Designing a minibinder against a universal stress protein

The target is a universal stress protein from Actinomycetota. Its binding site combines an exposed strand with neighboring helices and loops, and mixes hydrophobic side chains with several arginines. The binder is a 75-residue miniprotein. All structures and outcomes here are computed predictions, and none has been tested by experiment.

Target sequence: MNDIVVGVDSSETALRAARRAAELANALGVNLHLVTCTERKGALNVNVGSDTFHVDPLASAEQLLNEVRVKLGGVGEHSQAVGLDDPGKFLCEEAERLGASMIVVGNRRVQGVARLLGSVANDVLRHAPCDVHIAHTIE

Starting binder sequence: GIFEVKDNVYLFLDEDTKDILIGPSEDDSEIDFPPSLGYKPVTEEQFKENLDFFLEEFGVETEEELIEFLKSIFN

This is the structural model for those sequences.
């Protein structure tokens, strides 16, 4: 298969990267695979002052992928995956498993500092089994 | 000519979006992407002319650091 894998997180750059990946998948006539990572599966409560917030990282990651999928609309068949490890490594492993032709990742910006290539994109570039597309943040 | 990062690895730039595509190619004739995608191969002259952009995008300070990083990818 020559499908496309895209790494997403909760940022605006992740949605921009996903939309660009969807455009590429449509132009190439292939499927798009949405991938994100979380570090924990367990749900927990977090206290902030007198408030308590319920946090479920796996459920939140699944919700993020679903929200992105809905916003992308009718680009062929989509699939979703949530990893528990190093995001860059997981992206490369998924791309290899799927026989993907391209990995799309966003160029993460550090607030208040010049734009820098994120550690996820760095890891992907070092280990990718296929082409890598770095989606640039638009002002 | 076209800038070859390492054996059969090239950079492509979409001038409108500033997106970068990096990948191996088995044949020079297959570097071209469908026109609707907007990517163009980066030449040696364009690499030098846009060096500051590439330094910023890859998070390095010097051309030497950039070349060293680019030679380390796809290992």

In the starting model, the binder's second strand pairs with the target's strand through backbone hydrogen bonds, from binder Ile20 to target Ile134 and from binder Ile22 to target Val132. The binder's helices and tail gather around target Leu125, while binder Asp14 and Asp19 form salt bridges with target Arg20. Each mutant is built from, and compared with, the best design so far, which is initially this one. Mutations are always in the binder.

With tryptophan in place of Ile22 and alanine in place of Gly23, both in the second strand, predicted binding falls sharply. Ile22 packs against target Leu125, and Gly23 only grazes target Asp131. The mutant has no reliable bound structure, so its contacts cannot be read. A bulky ring may crowd the paired strands, but losing the glycine could also matter.

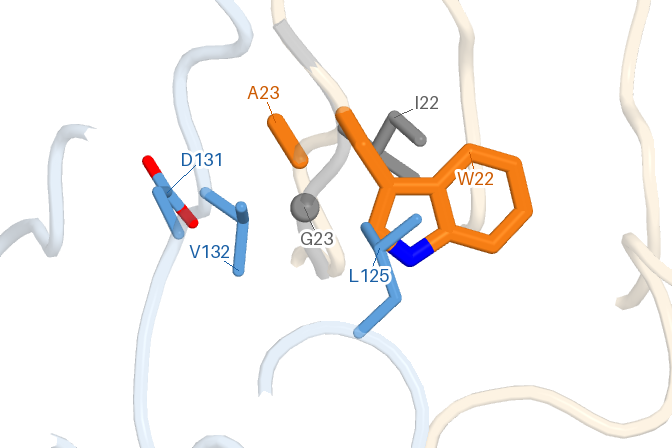
Tryptophan in place of Ile22 and alanine in place of Gly23 near target Leu125, Asp131 and Val132, with old side chains gray, new ones orange and target residues blue. These views use one predicted model apiece and draw its polar contacts as dashes; the text goes by what most predictions agree on, which may be fewer bonds.

Assuming the binder acquires valine in place of the loop residue Thr17 and tyrosine in place of Ile22, the complex is expected to be much less stable. Thr17 makes only a glancing contact with target His136, and again the mutant cannot be placed with confidence. The shared feature of these two mutants is an aromatic ring at position 22, which suggests limited room beside target Leu125.

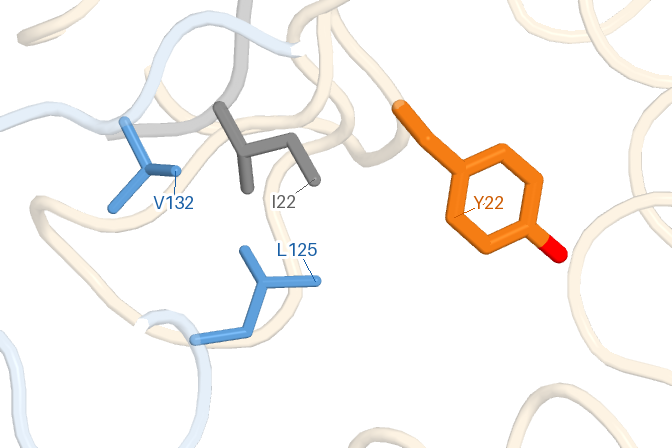
Tyrosine in place of Ile22, overlaid on the earlier design's pose, with target Leu125 and Val132.

For tyrosine in place of Asp14, in the first strand, and phenylalanine in place of Ile73, in the tail, the predicted effect on binding is neutral. Tyr14 trades the salt bridge with target Arg20 for packing against it, and Phe73 rests on target Leu125 as isoleucine does. Binder Tyr39 gains contact with target Leu24, while binder Phe69 loses target Leu125. These exchanges may balance out, and the starting design stays.

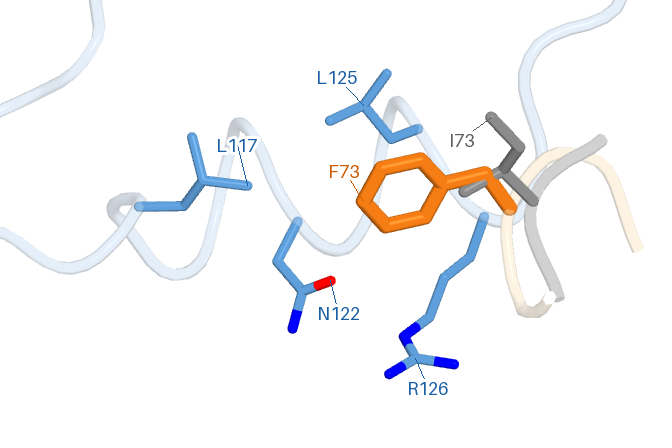
Phenylalanine in place of Ile73, with target Leu117, Asn122, Leu125 and Arg126.

With aspartate in place of Glu56, in the first helix, and tyrosine in place of Phe74, in the tail, modelled binding stays about level. Glu56 lies against target Arg115, which the shorter aspartate hardly reaches. Phe74 packs on target Ala128 and Val132 and makes backbone hydrogen bonds with target Leu125 and Arg126. Tyr74 keeps the Ala128 and Leu125 contacts, packs on target Cys130, and hydrogen bonds to the backbone of Cys130 and Val132. Either ring seems to fit, and neither mutation is kept.

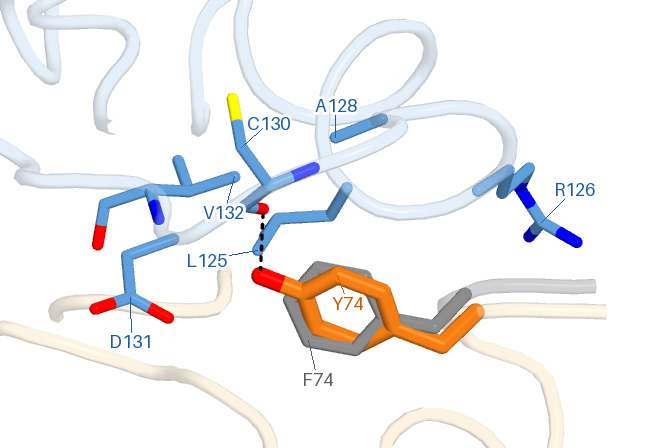
Tyrosine in place of Phe74, with target Leu125, Arg126, Ala128, Cys130 and Val132.

If the binder acquires asparagine in place of Ile20, in the second strand, and tyrosine in place of Glu56, the complex is predicted to be less stable. Asn20 keeps the backbone bond to target Ile134, and Tyr56 leaves target Arg115 to pack and make a backbone hydrogen bond with target Arg109. The cost may come from asparagine's weaker preference for strands, or from removing an acid near arginines.

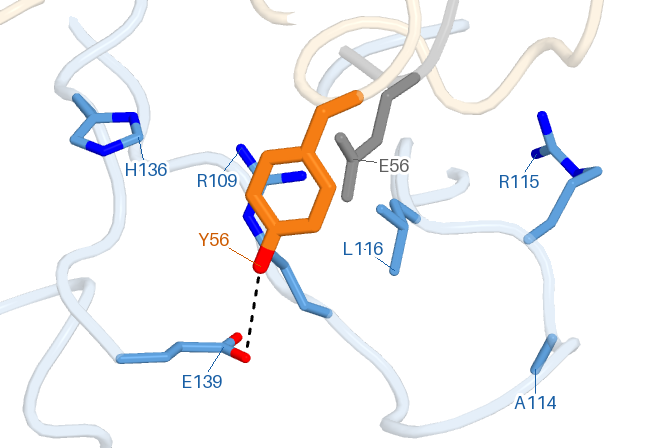
Tyrosine in place of Glu56, with target Arg109, Arg115 and neighboring residues.

Looking at alanine in place of the loop residue Leu37 and aspartate in place of Glu56, the computed verdict on binding is neutral. Ala37 gives up leucine's packing on target Leu24 and Ala27 but makes a backbone hydrogen bond to target Arg20. Binder Pro34 now touches target Ala27, perhaps compensating, and Asp56 again only brushes target Arg115. The starting design remains the best design so far.

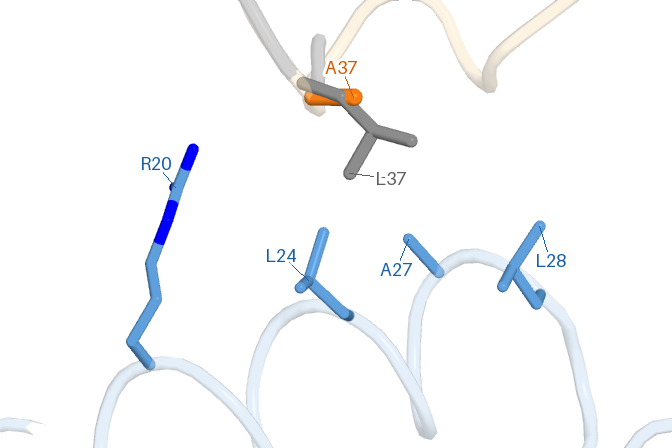
Alanine in place of Leu37, with target Arg20, Leu24, Ala27 and Leu28.

With isoleucine in place of Pro24, in the second strand, and phenylalanine in place of the loop residue Tyr39, predicted binding rises. Proline scarcely touches target Asp131, whereas Ile24 makes a backbone hydrogen bond to it. Proline lacks a backbone NH and fits strands poorly, so replacing it plausibly extends the pairing. Phe39 loses tyrosine's hydrogen bond to target His133 but still packs against it, and binder Phe74 loses its backbone bond to target Arg126. Neither mutation can be credited alone, and both are carried forward in the new best design so far.

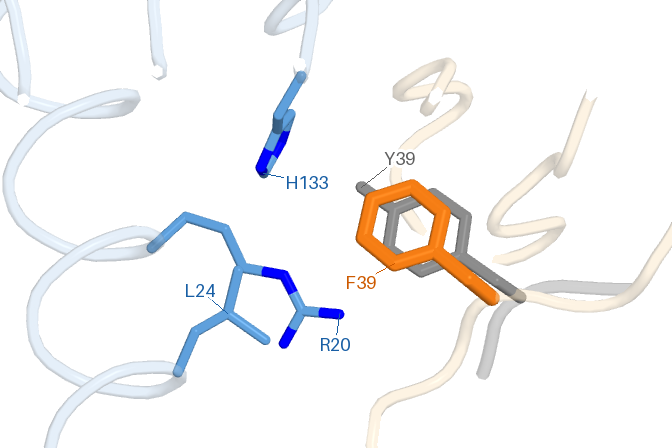
Phenylalanine in place of Tyr39, with target Arg20, Leu24 and His133.

Assuming the binder acquires glutamine in place of Leu37 and arginine in place of Phe74, the modelled complex is less stable. Leu37 now packs on target Leu24 and Leu28, and glutamine keeps only Leu24. Arg74 hydrogen bonds to the backbone of target Arg126, Ala128 and Pro129 but loses the ring's packing on Ala128 and Val132. Binder Glu56 also loses the salt bridge it has by now formed with target Arg115. New polar contacts apparently do not repay these losses.

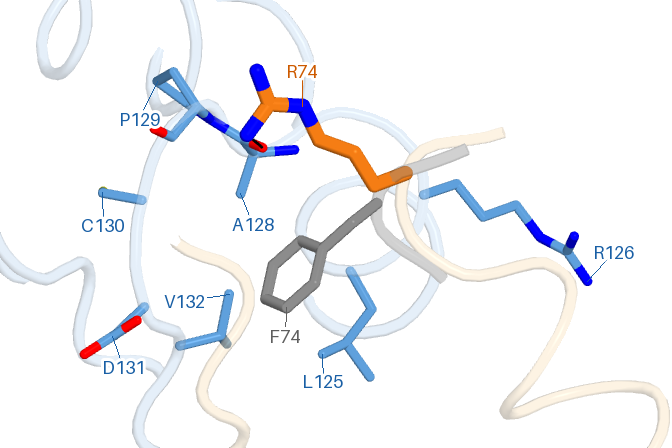
Arginine in place of Phe74, with target residues including Arg126, Ala128, Pro129 and Val132.

For valine in place of Ile22 together with arginine in place of Phe74, the binding prediction is unfavorable. Val22 retains isoleucine's contacts, while Arg74 holds only the backbone bond to target Leu125. Binder Phe58 and Phe69 gain packing on target Ile134 and Asn122, respectively, but binder Leu21 leaves target Met102. Both Arg74 mutants lose the ring's packing, making that a likely cause.

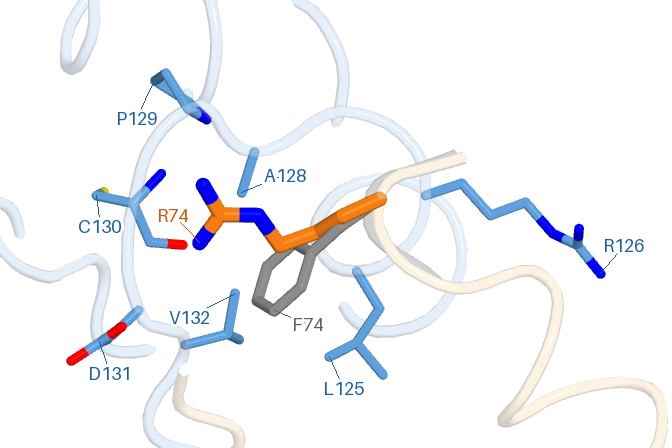
Arginine in place of Phe74, with target Leu125, Ala128, Val132 and nearby residues.

With leucine in place of both Thr17 and Ile73, computed binding drops steeply. Thr17 lightly touches target Arg16 and His136, and Ile73 packs on target Leu125. The mutant yields no trustworthy bound structure, and the old contacts do not explain so large an effect.

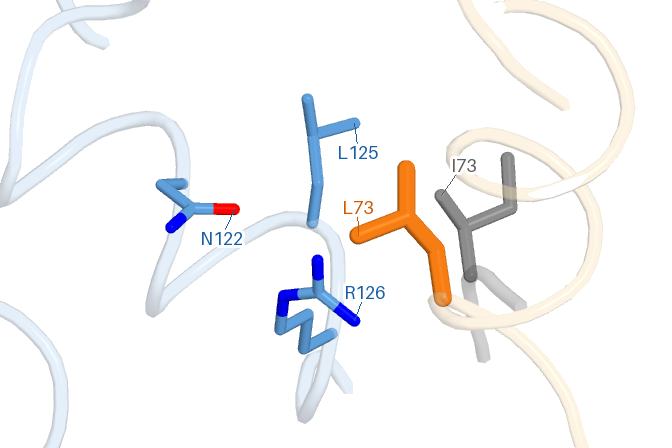
Leucine in place of Ile73, overlaid on the earlier design's pose, with target Asn122, Leu125 and Arg126.

Should the binder acquire proline in place of Ile2, near its amino terminus, and glutamine in place of Phe39, the complex is expected to be less stable. Position 2 has no lasting target contact in either form. Gln39 loses the packing on target His133, and binder Asp14, Leu21 and Leu37 lose contacts with target Arg20, Met102 and Leu24, respectively. The ring may steady this whole side of the interface, though proline could affect the fold.

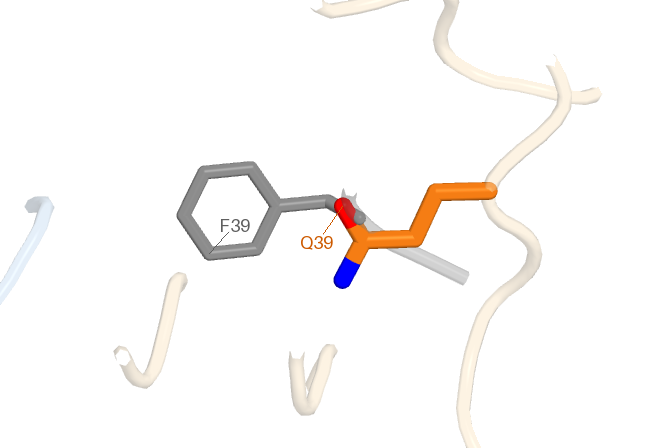
Glutamine in place of Phe39, with the old binder overlaid on the new pose and no target residue near enough to draw.

Looking at leucine in place of Asp14 and glutamine in place of Glu57, in the first helix, the predicted verdict is unfavorable. Leu14 cannot form the salt bridge and only skims target Arg20. Gln57 still hydrogen bonds to target Asn107 but loses target His136. Binder Ile22 gains packing on target Ile134, while binder Glu56 loses its salt bridge. Removing two acids probably suits this arginine-rich surface poorly.

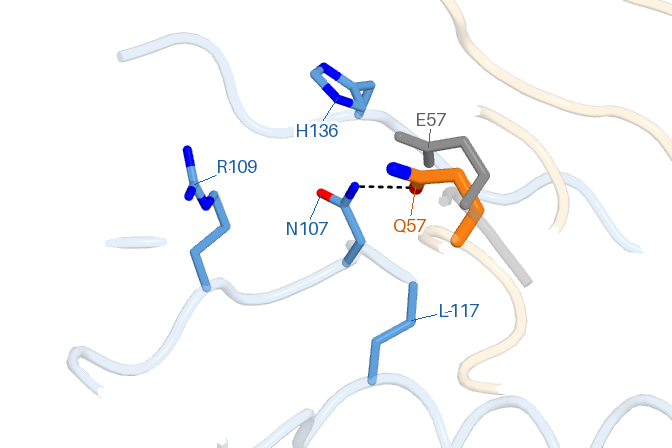
Glutamine in place of Glu57, with target Asn107, Arg109, Leu117 and His136.

With glutamate in place of Asp14 and leucine in place of Ile73, modelled binding falls. Glu14 keeps the charge yet loses the salt bridge to target Arg20, so geometry seems to matter too. Leu73 packs on target Arg126 as well as Leu125, but binder Glu56 loses target Arg115 and binder Glu57 loses its backbone bond to target Asn107. Both Leu73 mutants fare worse, although neither isolates that mutation.

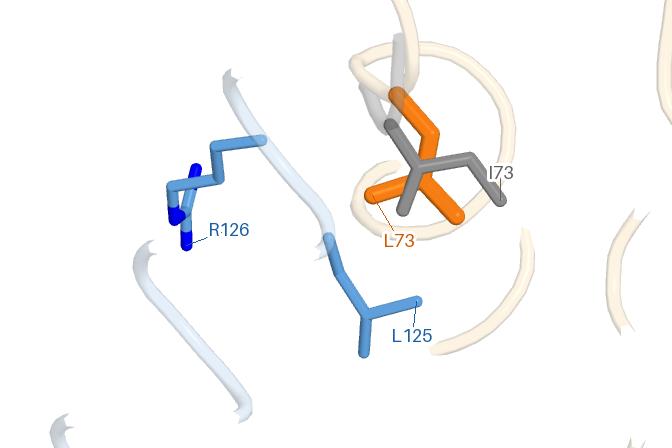
Leucine in place of Ile73, with target Leu125 and Arg126.

Assuming the binder acquires arginine in place of Lys18, in the second strand, and valine in place of Phe74, the complex is predicted to be far less stable. Arg18 packs on target His136 just as lysine does. Val74, however, keeps no consistent target contact, and binder Leu21 loses target Met102. Valine is hydrophobic but probably too short to reach target Ala128 and Val132 and anchor the tail.

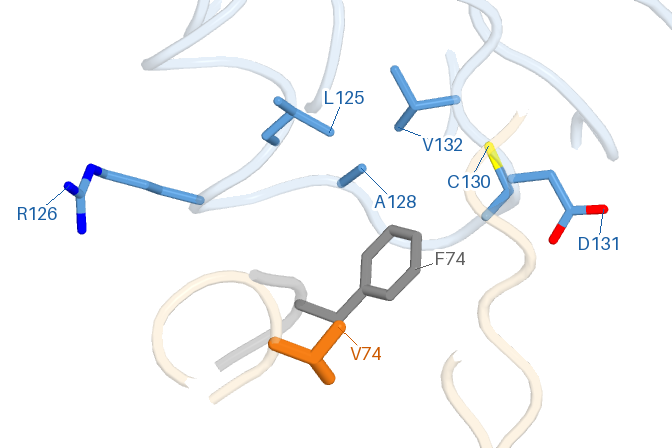
Valine in place of Phe74, with target Leu125, Ala128, Val132 and nearby residues.

For leucine in place of Phe39 and alanine in place of Glu56, the computed verdict is strongly unfavorable. These mutations remove the ring against target His133 and the acid paired with target Arg115, and no dependable bound structure emerges. Either loss could be responsible, since earlier mutants lacking the ring or the acid also fare worse.

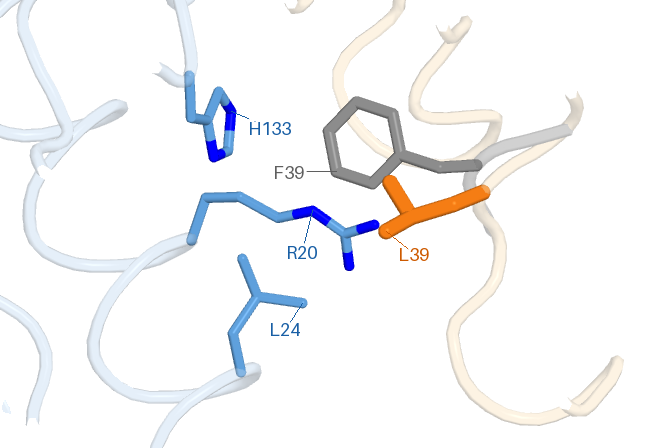
Leucine in place of Phe39, overlaid on the earlier design's pose, with target Arg20, Leu24 and His133.

With tryptophan in place of Thr17 and leucine in place of Ile22, predicted binding rises. Where threonine barely meets the target, Trp17 packs against target Arg16 and Arg20 and makes a backbone hydrogen bond to Arg16. A broad aromatic ring suits arginine's flat, charged end in a way that valine and leucine cannot. Leu22 preserves the packing on target Leu125 and the backbone bond to target Val132. The new contacts point to tryptophan, but the two mutations are not tested separately. Both are kept.

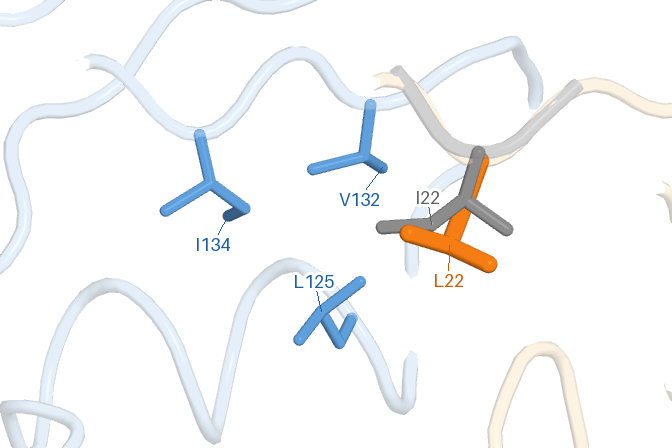
Leucine in place of Ile22, with target Leu125, Val132 and Ile134.

This mutant is the best design overall. It differs from the start at Trp17, Leu22, Ile24 and Phe39, has a confidently modelled interface, and is predicted to bind far better.

Final binder sequence: GIFEVKDNVYLFLDEDWKDILLGISEDDSEIDFPPSLGFKPVTEEQFKENLDFFLEEFGVETEEELIEFLKSIFN

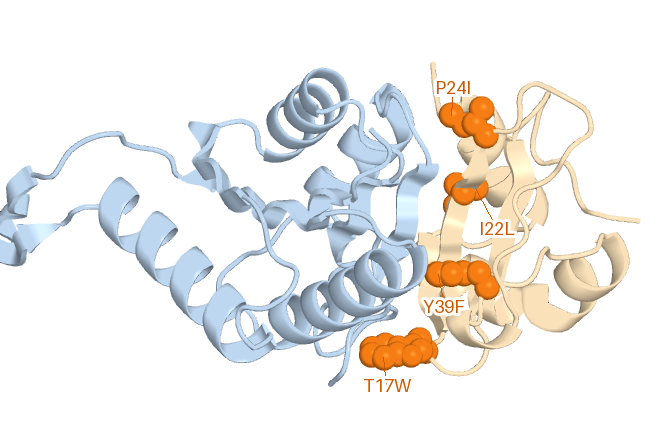
The whole final complex, with the target pale blue, the binder pale orange and the side chains that differ from the start as orange spheres.

The predictions favor a binder that pairs its strand with target Asp131, Val132 and Ile134, using isoleucine at binder positions 20 and 24 and leucine or isoleucine at 22. They favor aromatic rings at binder position 17 against target Arg16 and Arg20, at 39 against target His133, and at 74 against target Ala128 and Val132. Hydrophobic binder residues Phe58, Phe69 and Ile73 cover target Leu125. Around this core, the favored design keeps the acids Asp14, Asp19, Glu56 and Glu57 facing the target's arginines and histidines, although tyrosine at 14, aspartate at 56 and alanine at 37 appear tolerated.

The predictions argue against aromatic bulk at binder position 22, nonaromatic residues at 39 or 74, leucine at 73, and loss of the acid at 56. Because every mutant carries a pair of mutations, each of these preferences remains an inference.